Side chains at the interface between a nanobody and a DUF5615 protein

The target was a DUF5615 domain-containing protein from Bacteroidota. The site lay near its C-terminus, where a helical stretch and a neighbouring pair of strands, joined by a short loop, present a mix of hydrophobic, polar and charged side chains.

The target sequence: MRLKFFIDAHLPQSLVSFFSEHDVVHSSELSEGNLTSDKTINALSIAELRIVITKDSDFYYSYLAVKEPYKLVLVKLGNMRLKDLKKYFEQNAPQIITLMQESSFIILEPEKIRILE

The binder was a 124-residue nanobody, starting from this sequence: EVQLVESGGGVVQPGGSLRLSCAASGFTSGIKLEEWVRQAPGKGPEWVSSIVQRSLTTLYADSVKGRFTISRDNSKNTLYLQMNSLRPEDTALYYCARGDGVSVAGGGKSYDYSSQGTLVTVSS

A model of the two together, with the target as the first chain:
């Protein structure tokens, strides 16, 4: 199934290419760009059924409390050089896509992709 | 407390088939996923396949897609790996593992529990 993703400003726009068979938006494409508020991102996510990919743990807490955003991919890879981050997504985007067909909340860690919901 | 006991390994000719089983006993909260991992002689662990317990979503490494099928029988708490069209490069120690997530591609061990392993040898 074709999914919809939103990639947060703290992640590089180049990651869009690993989800190219799907509908992907990076925050830099929005009118407020990298200054887009968490509230706006959550509203967009729910309105468009758009999975949020972010490093920001504030989305983790809002997801637990009120189920916002629509679905969440939380990136917990620490300080990674751009080339290593791109390698991670190159190798693991297919698994992320497959998991998000059925899961609502996953966490990306260096050694595993953890399933929360 | 979880014990994983695998079976079904052996020697088979190229093109042949084997079915691996992994019976689990015991229970721990937080286990969401089961997987098969293999380790060829002189190499590091290689993730093969995973199944998400709740949704039964299956995942496969590119090297085994279309040839291997992961499944489970909930009534027996048993995980299976059906291996078809076996090749010499599939020769490895195969073990099952359980945890709360999928091992990343090319990653090391990330499991809460794993079995000892069963040897699969594919040779003519």
């Amino acid at each position: 199934m074709r999914l919809k993703f939103f990639i947060d400003a703290h992640l590089p726009q180049s990651l869009v290419s690993f989800f190219s068979e799907h509908d992907v938006v990076h925050s830099s494409e929005l009118s407020e760009g990298n200054l887009t508020s968490d509230k706006t991102i959550n509203a967009l996510s729910i309105a468009e059924l758009r999975i949020v990919i972010t490093k920001d743990s504030d989305f983790y807490y809002s997801y637990l409390a009120v189920k916002e955003p629509y679905k969440l991919v939380l990136v917990k890879l620490g300080n990674m050089r751009l080339k290593d981050l791109k390698k991670y997504f190159e190798q693991n985007a297919p698994q992320i896509i497959t998991l998000m067909q059925e899961s609502s909340f996953i966490i990306l860690e260096p050694e595993k992709i953890r399933i929360l919901e | 407390e979880v014990q994983l006991v695998e079976s079904g390994g052996g020697v088979v000719q190229p093109g042949g088939s084997l079915r691996l089983s992994c019976a689990a006993s015991g229970f721990t909260s937080g286990i969401k996923l089961e997987e098969w991992v293999r380790q060829a002689p002189g190499k590091g662990p290689e993730w093969v396949s995973s199944i998400v317990q709740r949704s039964l979503t299956t995942l496969y490494a590119d090297s085994v897609k279309g040839r291997f099928t992961i499944s489970r029988d909930n009534s027996k708490n048993t995980l299976y790996l059906q291996m078809n069209s076996l090749r010499p490069e599939d020769t490895a120690l195969y073990y099952c593992a359980r945890g709360d997530g999928v091992s990343v591609a090319g990653g090391g061990k990330s499991y809460d529990y794993s079995s000892q392993g069963t040897l699969v040898t594919v040779s003519s």

Every structure and binding outcome here was predicted, and nothing was measured. Residues are numbered sequentially along each chain, not by an antibody scheme. Each variant was made from, and compared with, the best design so far, called the incumbent.

Where A105S was made, the binder's predicted affinity fell sharply. Binder A105 had rested against target Q91 and hydrogen-bonded through its backbone to target N92. With serine, the complex could not be modelled reliably. The added hydroxyl may have been costly to tuck against the helix without a good partner.

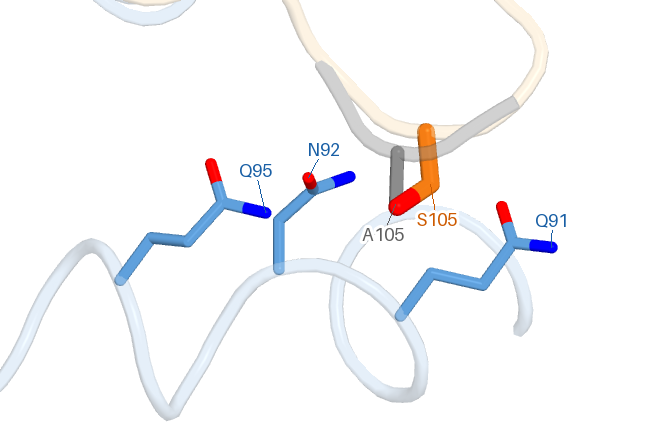
Binder A105S beside target Q91, N92 and Q95, with the old side chain in gray, the new one in orange and target residues in blue. Throughout, dashed lines are the polar contacts of just the one model drawn; the discussion ignores those that don't recur across predictions.

When it came to G108A, predicted binding got much worse. The backbone of binder G108 had formed a hydrogen bond to target E111, and the alanine variant had no dependable placement. Glycine can adopt backbone angles that other residues resist, so even a methyl group could have disturbed the local shape.

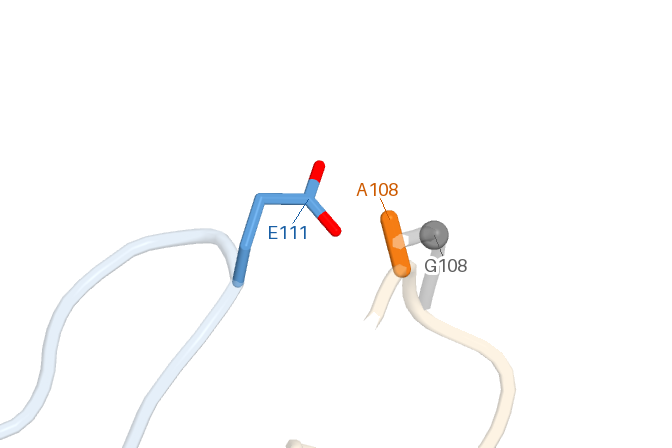
Binder G108A and target E111.

Under S55Y, computed affinity for the target went far down. Binder S55, in CDR2, had sat against target E102, but with tyrosine no clear binding arrangement emerged. An aromatic ring may have needed more room than that spot offered.

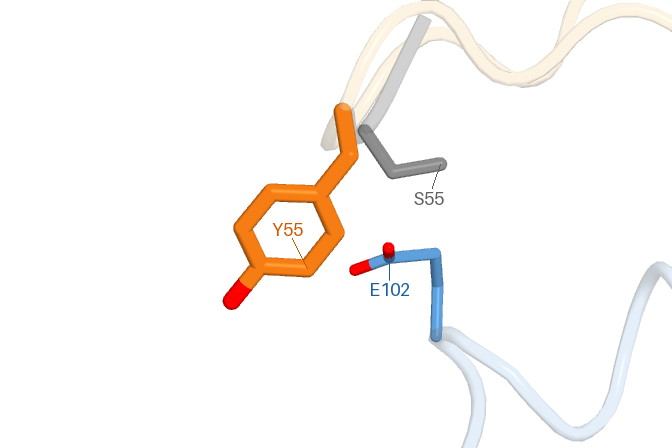
Binder S55Y next to target E102.

After S55V, the binder was predicted to bind far more loosely. Again, the serine's contact with target E102 gave way to an uncertain complex. Valine is much smaller than tyrosine, so a bulky ring could not account for both results.

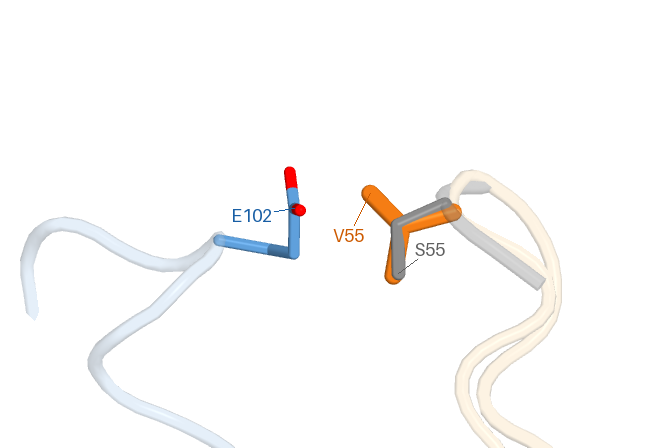
Binder S55V with target E102.

Summed up in a word, the prediction for L59T was worse, and by a wide margin. Binder L59, also in CDR2, had lain across Q95, T98 and L99 on the target helix. The threonine variant found no convincing fit, plausibly because a shorter, more polar side chain could not cover that patch. The starting design remained the incumbent.

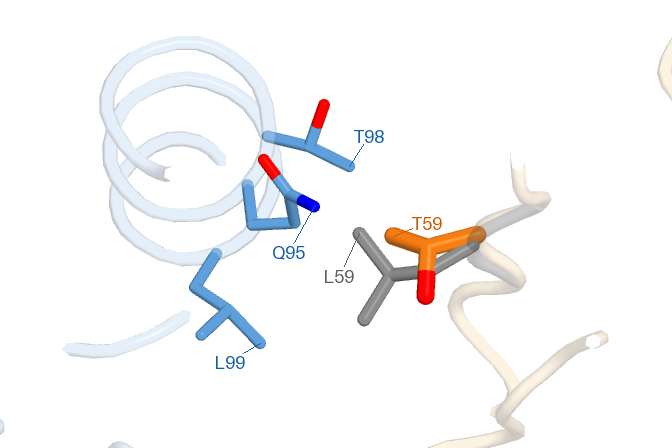
The L59T variant laid onto the earlier design's pose, with target Q95, T98 and L99.

Where S110G was made, predicted affinity climbed, and this variant became the incumbent. Binder S110 had pressed against target E111 and K112, whereas glycine only grazed them. The hydrogen bond from binder G108 to target E111 also disappeared. Lost contacts do not explain a gain, though removing the side chain may have let this stretch settle more comfortably.

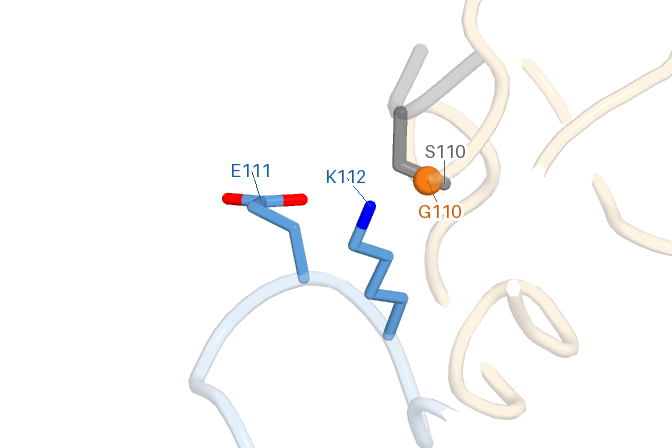
Binder S110G near target E111 and K112.

As for D100E, modelled binding got much worse. Binder D100 had formed a salt bridge with target K112, touched target R114 and hydrogen-bonded backbone to backbone with target I115. Glutamate left the binder without a reliable position. Since the charge was unchanged, the extra methylene probably made it hard to satisfy the salt bridge and the backbone pairing together.

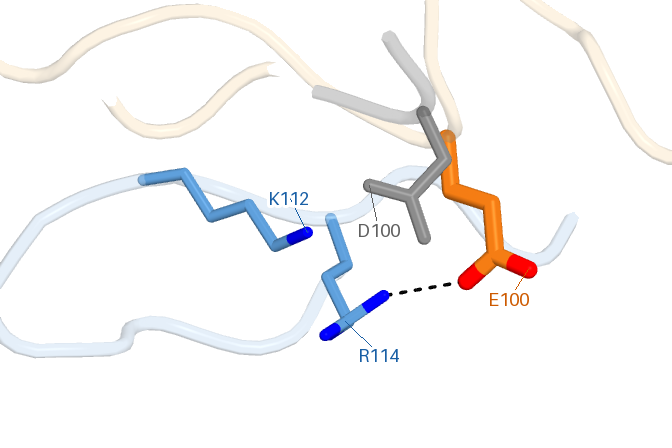
Binder D100E with target K112 and R114.

Under A105N, expected affinity went down. Asparagine kept the backbone hydrogen bond to target N92 but lost alanine's contact with target Q91, and binder V104 lost touch with target P110. Together with the serine result, this suggested that a small nonpolar side chain suited the position better than a polar one.

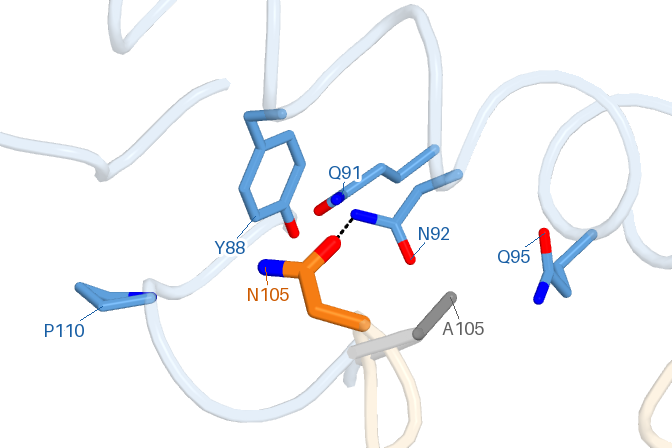
Binder A105N among target Y88, Q91, N92, Q95 and P110.

After V104L, the binder was predicted to bind tighter. Valine had contacted target Y88, P110, E111 and K112. Leucine kept Y88, E111 and K112 and reached target I113, while giving up P110 and a backbone hydrogen bond with E111. Elsewhere, binder T57 gained a contact with target T98, and binder A105 lost its contact with target Q91. The longer hydrophobic side chain may have filled the space between helix and strand better. The incumbent now carried V104L/S110G.

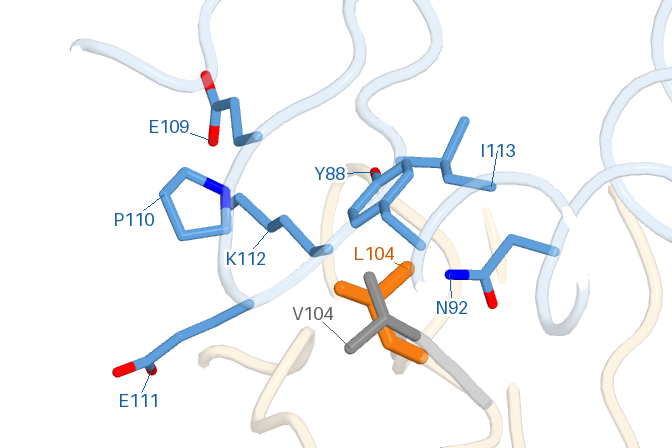
Binder V104L with target Y88, N92 and the stretch from E109 to I113.

If I had to sum up the prediction for L104F, it would be much worse. Leucine's contacts with target Y88, E111, K112 and I113 were replaced by a model too uncertain to interpret. Phenylalanine is also hydrophobic, but its broad, rigid ring probably did not fit a space that accepted valine and favored leucine.

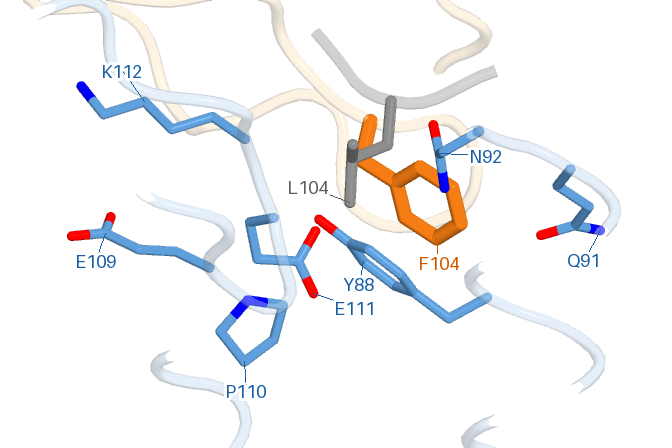
Binder L104F with target Y88, Q91, N92 and the stretch from E109 to K112.

Where L33V was made, computed affinity climbed steeply. Binder L33, in CDR1, touched target I115 in the incumbent, and valine touched the same residue, so the contacts alone did not explain the gain. The shorter side chain might have seated more neatly there or suited the nanobody's own fold. L33V/V104L/S110G became the incumbent.

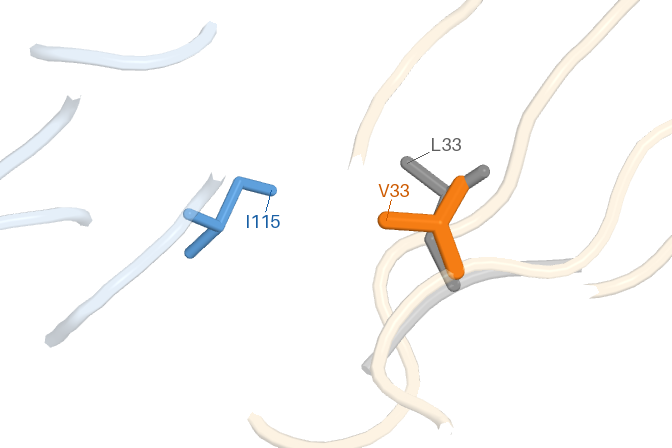
Binder L33V against target I115.

When it came to V102Q, predicted binding got far worse. Binder V102 had leaned on L99 in the target helix while its backbone paired with I113 in the target strand. Glutamine yielded no trustworthy complex. A longer side chain ending in a polar amide was probably a poor match for these hydrophobic surroundings.

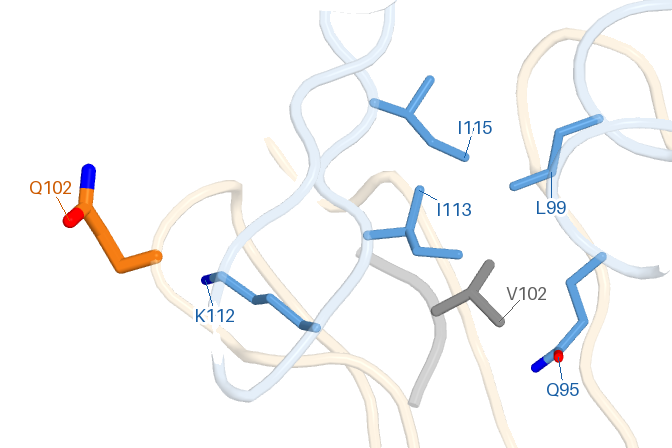
The V102Q variant laid onto the earlier design's pose, with target Q95, L99, K112, I113 and I115.

Under G110E, modelled affinity went down sharply. Glycine had only brushed target E111 and K112, while glutamate put a negative charge close to that of E111. Binder W47 also lost its contact with target Q95. Repulsion was a likely cause, and the earlier advantage of glycine over serine suggested that added bulk was unwelcome too.

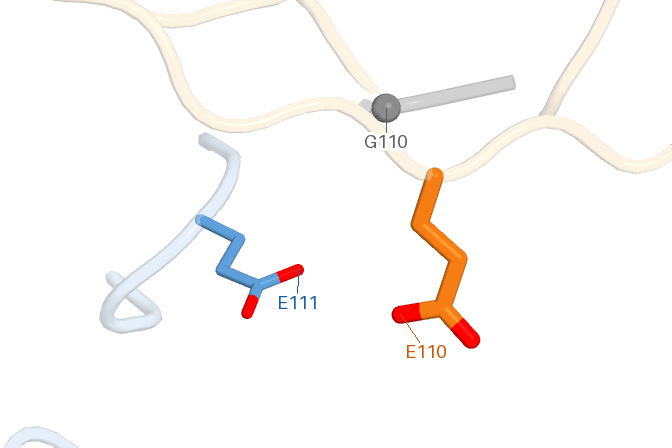
G110E beside target E111, with the old binder laid onto the new pose.

After S55I, the binder was expected to bind about as before, and the incumbent kept its serine. Isoleucine lay against target E102 just as serine had. This argued against blaming the valine result simply on branching or a missing hydroxyl. Valine and tyrosine had been tried in the starting design, so the substitutions made since may have left the position more forgiving.

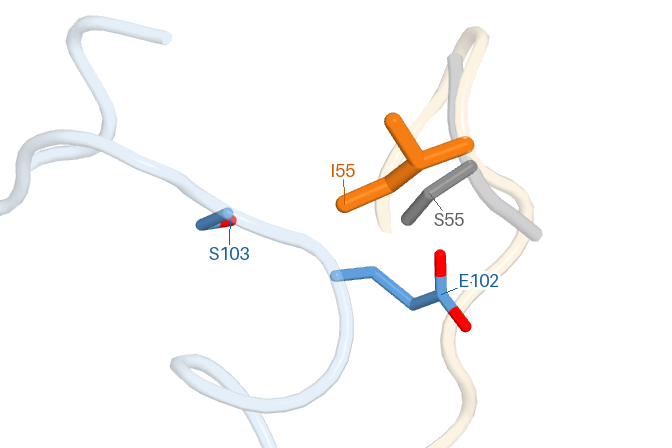
Binder S55I near target E102 and S103.

In a word, the predicted outcome of D100S was worse. Serine preserved the backbone pairing with target I115, but traded the salt bridge to target K112 for a hydrogen bond and lost the contact with target R114. Alongside D100E, this implied that both the charge and the length of aspartate mattered.

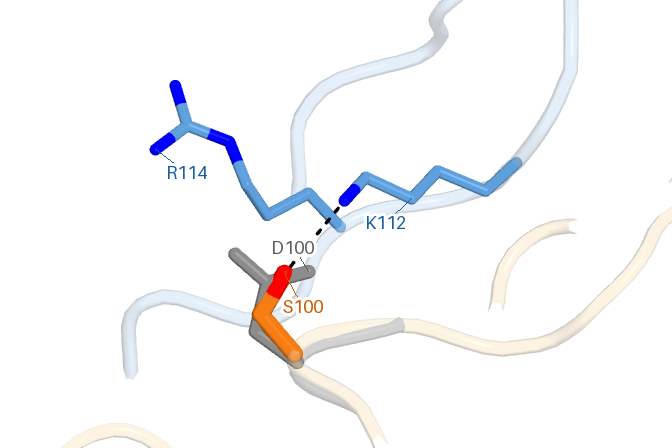
Binder D100S with target K112 and R114.

The best design overall carried L33V/V104L/S110G. It was predicted to bind far better than the start, and its interface was modelled with confidence.

Its sequence: EVQLVESGGGVVQPGGSLRLSCAASGFTSGIKVEEWVRQAPGKGPEWVSSIVQRSLTTLYADSVKGRFTISRDNSKNTLYLQMNSLRPEDTALYYCARGDGVSLAGGGKGYDYSSQGTLVTVSS

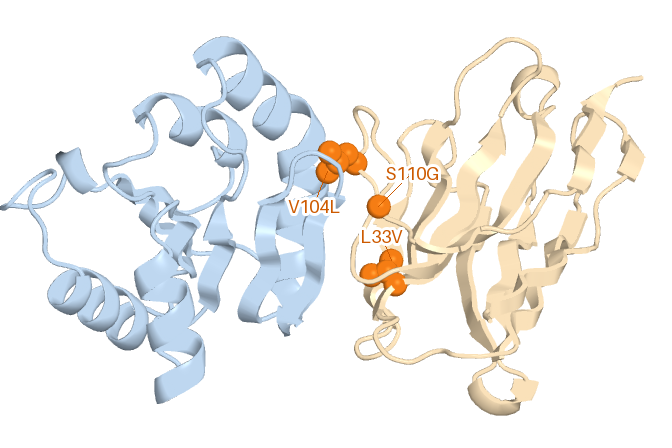
The whole final complex, with the target in pale blue, the binder in pale orange and the side chains that differ from the start as orange spheres.

The predictions favored a binder that paired its backbone with the target strand while covering the adjacent helix. Binder D100 and V102 supplied that pairing, with a short acidic side chain at 100 for target K112 and a compact hydrophobic one at 102 for target L99. Leucine was preferred at binder position 59, across the helix, and at 104, between target Y88 and I113. Elsewhere on the binder, smaller residues did best: valine at 33, alanine at 105, and glycine at 108 and 110. Binder K32, W47, V52, T57 and S103 also met the target, but were never varied.

The predictions disfavored polar replacements at binder positions 59, 102 and 105, aromatic rings at 55 and 104, a longer or uncharged residue at 100, and a negative charge at 110 next to target E111. Serine was sufficient at binder position 55, where valine fared badly in one background and isoleucine added nothing in another.